The target is a Tat pathway signal sequence domain protein.

Target sequence: MRKSRLALSGAAAAGAIAISGLAAAPMASASAAASVTGSYAYYNSSTNVLTSRDTRVDGVSSVAQLRYVSNGTTYIATLTNSQGSGEQAQAQSSGLRGSVYVRACLNNRSAGTGVYGCSGWVATAA

Starting nanobody, numbered sequentially rather than by an antibody scheme: QVQLQESGGGLVQAGGSLRLSCAVSGISSIPDFVYWYRQAPGKQRELVAIISSSGTTDYADSAKGRFTISRDNTKNTVYLQMDNLKPEDTAVYYCNALYRGNDYWGQGTQVTVSS

The predicted pose of the binder on its target:
């Protein structure tokens, strides 16, 4: 109903309603977080910074992964946090376009597990 | 804007107890995680305890069995109960909140444990 109301389109000077109401940045919907027990991942789509934060005191590394498509091929970038319990690691992406997905995983490096225990993929933007 | 205020520090004799508080304001929901850190003079900041929004907890070895982190969601406040305090626990204690990917710190509260 609201989109079909012509009164909204003419309410203000040269796109004032469109600027203030319709041009509202999708700030909260663009950035995204994912987590599992022991691992928090966040992608800030405004700064293109991927964060992996350790959320347990157990010697298991937190991992953040970013999935994207480039030239028709799907890639997964992996950030493994080696900073210790309660600390975080960050990496900045560049040149990403279109749909981007973030998830949190674990890696028990001392046990040689590789990446495991991942959350589902959460949509975000490049 | 998100603000954290620590309180409850002070001077206490060894073997005593203190309860620290971290009040979180400026947000409508509770933080994803709240951490307690401490920093003694001339030392690096160290993690003490973690609590999640769902109430799960974890502790550094130095705190296990003596310290308890808890939260009161109605007051949006996180506590650190510190029992059987030792001179080695003397430090500035900081709370740190992780909320929607942002990292917020309080100003710290001094804990001094005399022998």

All structures and binding effects here are predictions drawn from modelled interfaces, not measurements.

## Step 1

Problem: Should valine in place of the binder's Leu98 be considered a gain-of-binding substitution?

Solution: No, it is predicted to lose binding. Leu98, in CDR3, rests against the target's Tyr40 and Arg53. The variant has no reliable pose, but valine may be too short to reach both. The starting design remains the parent.

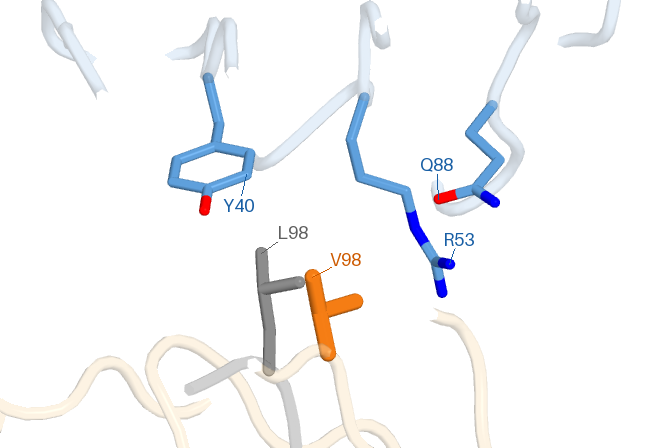
Valine in place of Leu98 near target Tyr40, Arg53 and Gln88, with the old side chain gray, the new one orange and target residues blue. Each close-up shows one of several predicted models, with close polar atoms joined by dashes; the text follows the consensus of the predictions, so the two can differ.

## Step 2

Problem: Does tryptophan in place of the binder's Arg100 weaken its hold on the target?

Solution: No, the predicted hold is about the same. Arg100, in CDR3, only grazes the target's Tyr40 and Tyr42. Tryptophan lies against Tyr42 and adds a backbone hydrogen bond with it, yet these contacts bring no clear benefit. The parent stays.

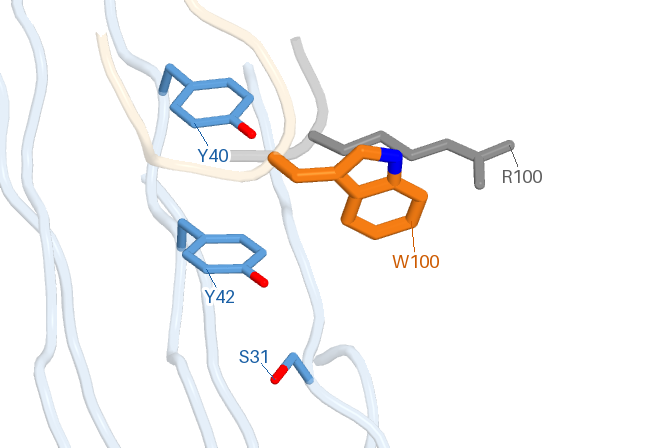
Tryptophan in place of Arg100, near target Tyr40 and Tyr42.

## Step 3

Problem: Is a binder with glutamine in place of Asp32 and alanine in place of Asp58 a downgrade from the parent?

Solution: Yes, a large predicted downgrade, with no dependable pose. Asp32, in CDR1, contacts the target's Tyr40. Asp58, in CDR2, nestles against target Arg56 and Val57, forming a salt bridge with the first and a hydrogen bond to the backbone of the second. Alanine's methyl side chain can do neither, though either substitution could be responsible. Both are dropped.

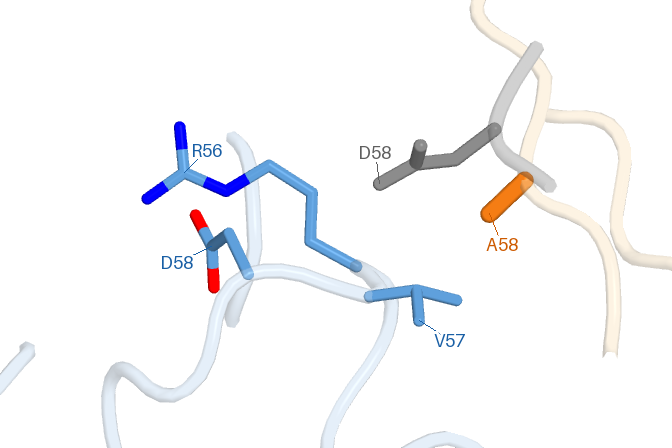
Alanine in place of the binder's Asp58, near target Arg56 and Val57.

## Step 4

Problem: Is binding lower or higher with tyrosine in place of the binder's Phe33 and lysine in place of its Arg100?

Solution: Higher, by prediction. Phe33, in CDR1, touches the target's Thr55, while tyrosine reaches Tyr40 as well. Lysine settles against target Tyr42, which arginine only brushed, and the binder's framework Leu47 gains contact with target Val57. The broader packing may explain the gain, but the credit cannot be divided. This variant becomes the parent.

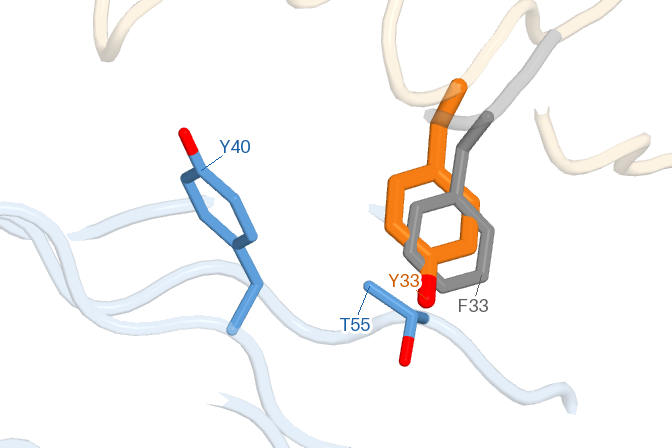
Tyrosine in place of Phe33, near target Tyr40 and Thr55.

## Step 5

Problem: Would you expect leucine in place of both Ile50 and Gly101 of the binder to destabilise the complex?

Solution: Yes, it is likely much less stable, and no convincing pose emerges. Ile50, in CDR2, covers the target's Thr55, Arg56 and Val57, while the backbone of Gly101, in CDR3, hydrogen-bonds to target Tyr40. Different branching at 50 or lost flexibility at 101 could spoil the fit. Neither is kept.

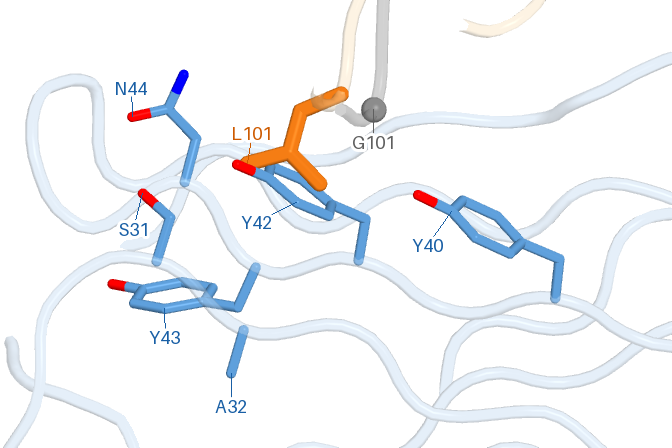
Leucine in place of Gly101, laid onto the parent's pose near target Tyr40 and Tyr42.

## Step 6

Problem: Does lysine in place of the binder's Asp32, with phenylalanine in place of its Tyr59, improve binding, or is it a liability?

Solution: The pair is a severe predicted liability, leaving the pose uncertain. Asp32 now hydrogen-bonds to the target's Tyr40 as well as touching it, whereas Tyr59, in CDR2, merely skims target Val57. The longer, oppositely charged side chain at 32 is a plausible but unproven cause. The parent stays.

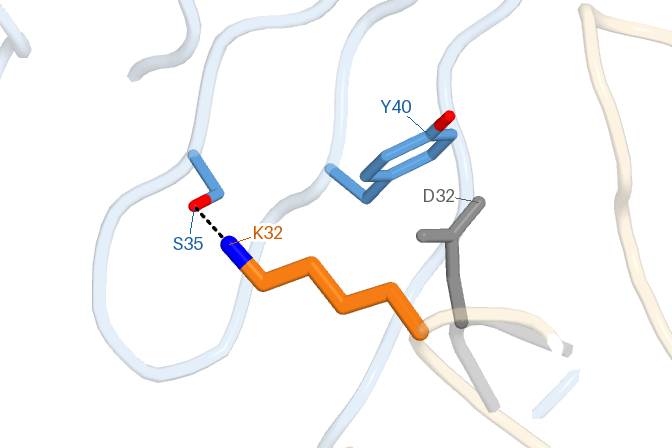
Lysine in place of Asp32, near target Ser35 and Tyr40.

## Step 7

Problem: Should a binder with glutamate in place of Asp58 and valine in place of Tyr59 be considered a gain-of-binding variant?

Solution: No, predicted binding drops sharply, and no reliable pose is found. Glutamate keeps the charge, but its extra carbon may upset the bonds to target Arg56 and Val57. Valine also removes a ring that grazed Val57. Both are discarded.

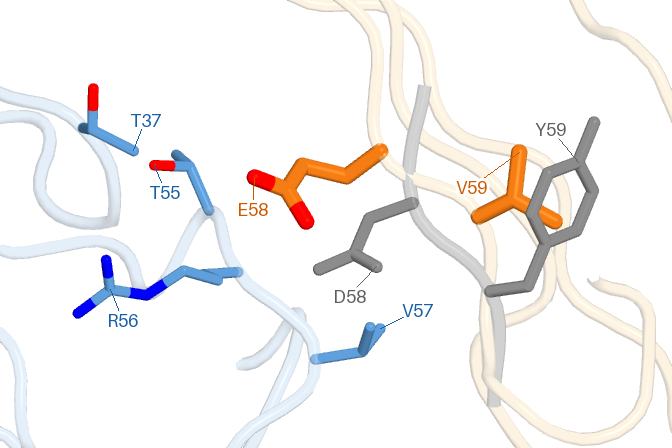
Glutamate in place of Asp58 and valine in place of Tyr59, near target Thr55, Arg56 and Val57.

## Step 8

Problem: Does glutamine in place of the binder's Leu98 loosen its hold?

Solution: Yes, the predicted hold is greatly reduced, with no settled pose. Leucine offers a nonpolar surface to the target's Tyr40 and Arg53, and a polar amide probably suits that spot poorly. Leu98 stays.

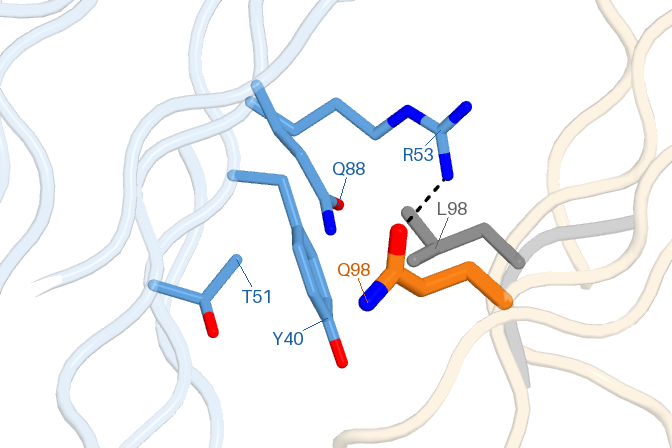
Glutamine in place of Leu98, near target Tyr40, Thr51, Arg53 and Gln88.

## Step 9

Problem: Is a binder with isoleucine in place of Tyr33 and aspartate in place of Tyr35 a downgrade?

Solution: Yes, a steep predicted downgrade, without a trustworthy pose. Tyr33 spans the target's Tyr40 and Thr55. Tyr35, also in CDR1, lies against target Arg53 and Gly86 and hydrogen-bonds to the backbone of Asp54. Smaller side chains probably cannot replace these two rings, so the parent stands.

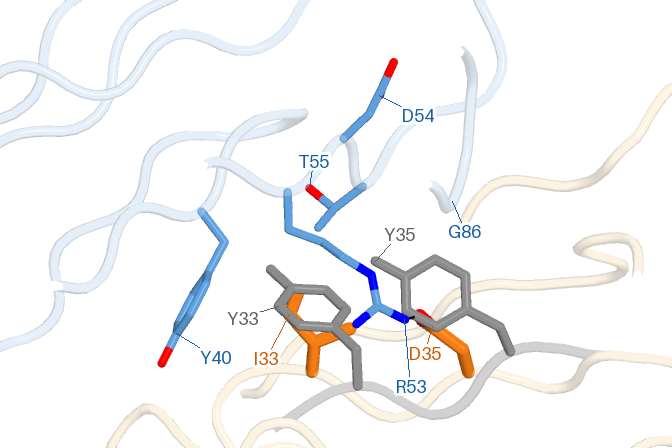
Isoleucine in place of Tyr33 and aspartate in place of Tyr35, near target Tyr40, Arg53, Asp54, Thr55 and Gly86.

## Step 10

Problem: Is binding lower or higher with serine in place of the binder's Asp103?

Solution: It is predicted to be higher. Asp103, in CDR3, forms a salt bridge with the target's Arg53 in the starting design, but in the parent it only brushes Arg53 and Gln88. Serine does likewise, so the contacts do not explain the gain. Ser103 is carried forward.

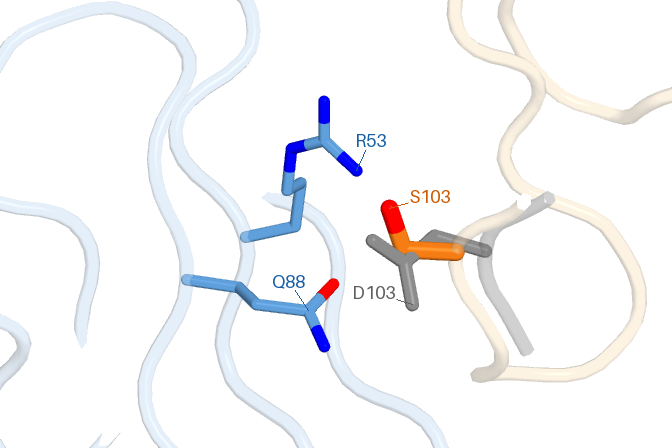
Serine in place of Asp103, near target Arg53 and Gln88.

## Step 11

Problem: Would you expect phenylalanine in place of the binder's Leu98 to destabilise the complex?

Solution: Yes, the complex is likely destabilised. The ring keeps leucine's contacts with target Tyr40 and Arg53 and adds Thr51 and Gln88. However, the binder's Gly101 loses its backbone hydrogen bond to Tyr40, suggesting that the loop shifts to make room. The parent stays.

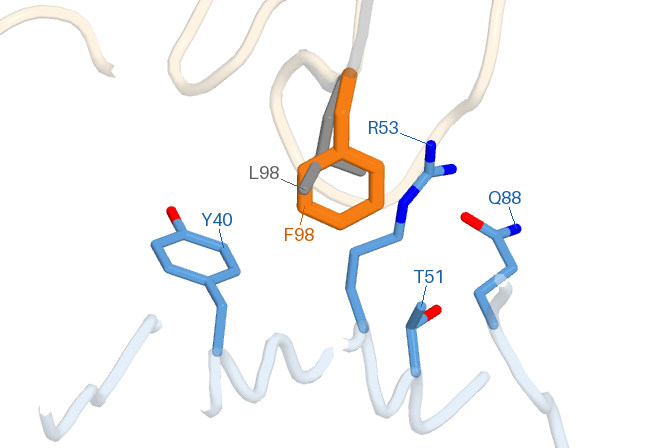
Phenylalanine in place of Leu98, near target Tyr40, Thr51, Arg53 and Gln88.

## Step 12

Problem: Does phenylalanine in place of the binder's Leu98, with leucine in place of its Tyr99, improve binding, or is it a liability?

Solution: It improves predicted binding. Phe98 lies against target Tyr40, Thr51 and Arg53, and the binder's Gly101 again loses its bond to Tyr40. Only Leu99 distinguishes this variant from the last, so it makes the difference alongside Phe98. Neither tyrosine nor leucine at 99 steadily touches the target, so the effect may come through CDR3's shape. Both substitutions enter the new parent.

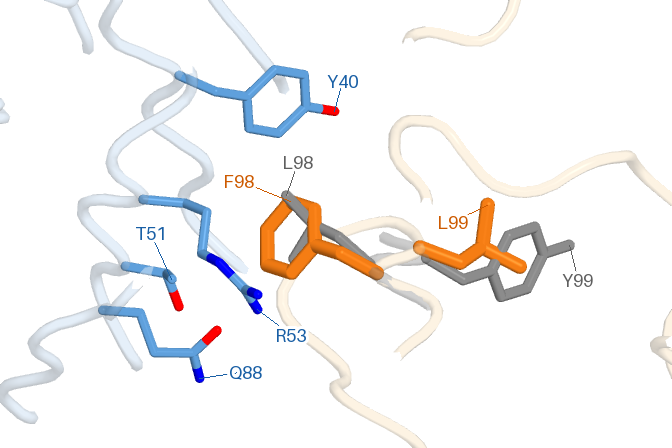
Phenylalanine in place of Leu98 and leucine in place of Tyr99, near target Tyr40, Thr51, Arg53 and Gln88.

## Step 13

Problem: Should tryptophan in place of the binder's Tyr35 be considered a gain-of-binding substitution?

Solution: No, the predicted loss is large. Tryptophan still touches target Arg53 and bonds to the Asp54 backbone, but gives up the parent's hydrogen bond to Arg53 and contact with Gly86. The binder's Phe98 gains target Tyr42 while its Ile50 loses target Val57, suggesting that the larger ring shifts the interface. Tyr35 stays.

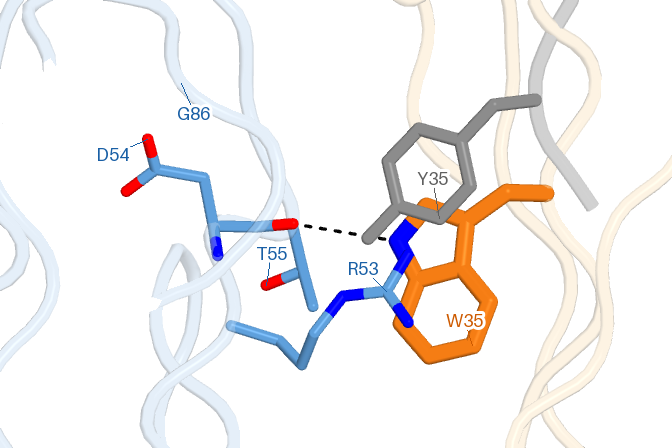
Tryptophan in place of Tyr35, near target Arg53, Asp54, Thr55 and Gly86.

## Step 14

Problem: Does glutamate in place of Asp58, with phenylalanine in place of Tyr59, reduce the binder's hold?

Solution: Yes, the modelled hold is much weaker. Glutamate retains the salt bridge with target Arg56 but loses both the packing and the backbone hydrogen bond with Val57. Phenylalanine grazes Val57 just as tyrosine did. This suggests that length matters at 58 as well as charge, although glutamate is never tested alone. Neither is kept.

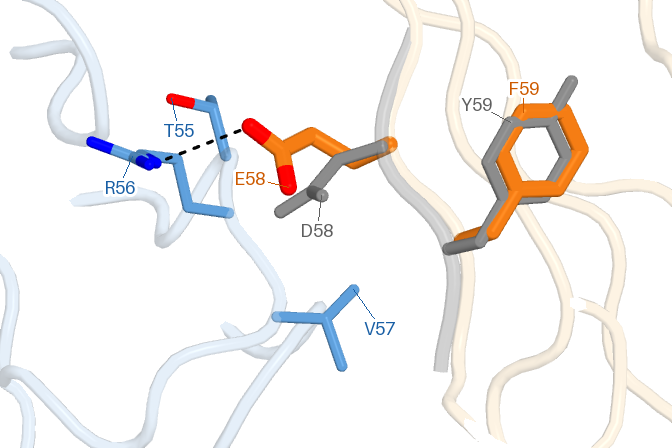
Glutamate in place of Asp58 and phenylalanine in place of Tyr59, near target Thr55, Arg56 and Val57.

## Step 15

Problem: Is a binder with leucine in place of Ile50 and tryptophan in place of Phe98 a downgrade?

Solution: Yes, a major predicted downgrade, with no credible pose. Tryptophan may be too bulky where Phe98 meets target Tyr40, Thr51 and Arg53. Leucine, shared with step 5, may instead disturb the packing along target Thr55 to Val57. The parent is retained.

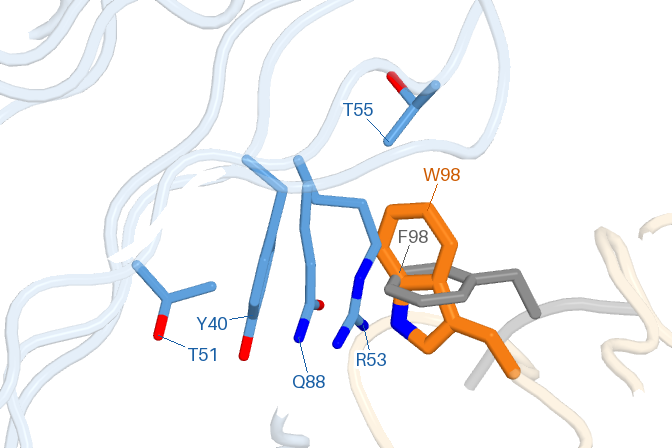
Tryptophan in place of Phe98, near target Tyr40, Thr51 and Arg53.

## Step 16

Problem: Is binding lower or higher with phenylalanine in place of the binder's Tyr33 and asparagine in place of its Gly101?

Solution: Much lower, by prediction. Phenylalanine keeps the contacts with target Tyr40 and Thr55. Asparagine preserves the backbone hydrogen bond that Gly101 now makes to target Gln90, and adds contact with Tyr42. The contacts do not account for the loss, though the missing hydroxyl or a stiffer loop might. Both are dropped.

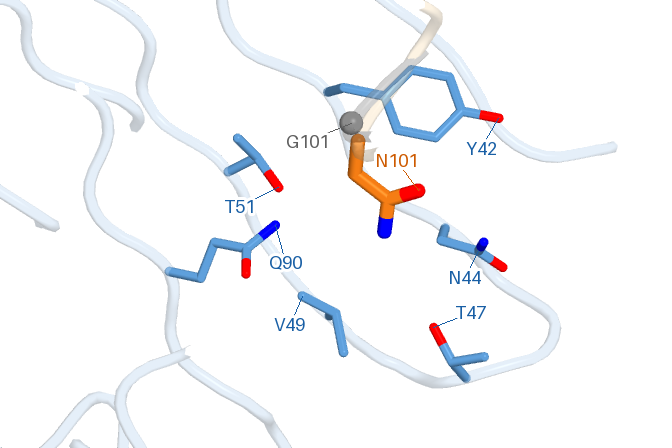
Asparagine in place of Gly101, near target Tyr42 and Gln90.

## Step 17

Problem: Would you expect methionine in place of the binder's Tyr35 and arginine in place of its Lys100 to destabilise the complex?

Solution: Yes, stability likely falls. Methionine still touches target Arg53 and Gly86 but lacks tyrosine's hydrogen bonds to Arg53 and Asp54. Arginine meets target Tyr42 as lysine did, and the binder's Ser103 gains a hydrogen bond to target Arg53. The lost tyrosine bonds seem the likelier cause. The parent stays.

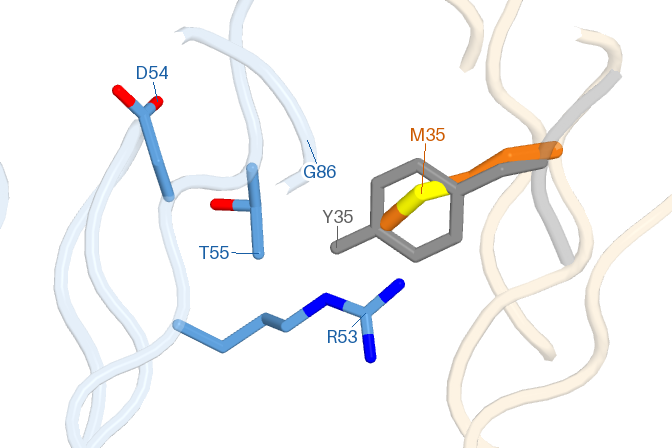
Methionine in place of Tyr35, near target Arg53, Asp54 and Gly86.

## Step 18

Problem: Does tryptophan in place of the binder's Tyr35, with leucine in place of its Lys100, improve binding, or is it a liability?

Solution: The pair is a serious predicted liability, with no reliable pose. Tryptophan alone fares badly beside target Arg53 and Gly86 in step 13, so it could suffice here. The effect of replacing the lysine against target Tyr42 remains unclear. Neither is kept.

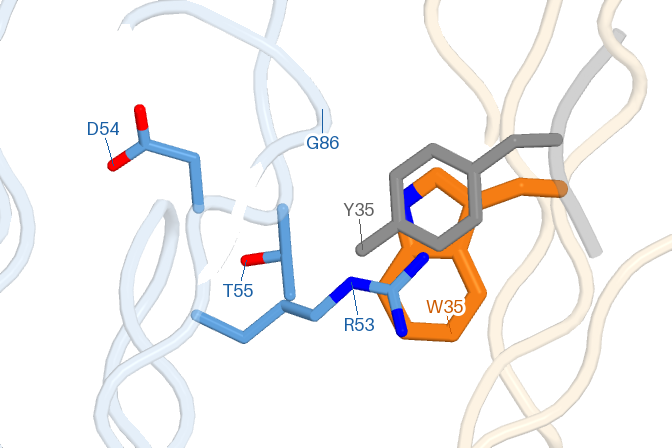
Tryptophan in place of Tyr35, near target Arg53, Asp54, Thr55 and Gly86.

## What the predictions favor

The best design comes from step 12 and carries the substitutions Tyr33, Phe98, Leu99, Lys100 and Ser103. It is predicted to bind far better than the start, with moderate confidence in its interface.

Final sequence: QVQLQESGGGLVQAGGSLRLSCAVSGISSIPDYVYWYRQAPGKQRELVAIISSSGTTDYADSAKGRFTISRDNTKNTVYLQMDNLKPEDTAVYYCNAFLKGNSYWGQGTQVTVSS

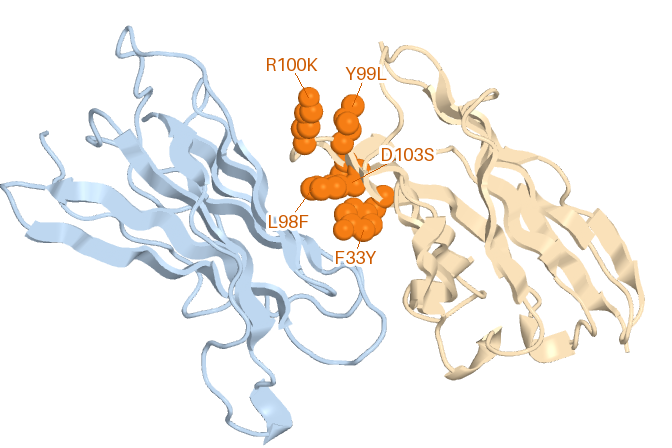
The final complex, with the target pale blue, the binder pale orange and side chains that differ from the start as orange spheres.

Around the target's Arg53, Asp54 and Gly86, the predictions favor tyrosine at binder position 35, which both packs and hydrogen-bonds. Along the target's Thr55 to Val57 loop, they favor the branched, nonpolar Ile50 and the short, acidic Asp58. The target's Tyr40 is met by the binder's Asp32, Tyr33 and residue 98, which should be nonpolar: leucine, or better, phenylalanine accompanied by Leu99. Binder position 100, beside target Tyr42, seems more tolerant, and serine is preferred to aspartate at 103.

The binder's Tyr37, Arg45, Leu47 and Asn96 meet target Gly86, Glu87, Ser85 and Arg53 respectively, but their alternatives are untested.

The predictions argue against tryptophan at binder position 35 and valine or glutamine at 98. Variants replacing Asp32, Ile50, Asp58, Tyr59 or Gly101 also fare badly, though always with a second substitution present. Extra contacts alone are a poor guide, and the predictions favor preserving the hydrogen bonds of the binder's Tyr35 and Asp58.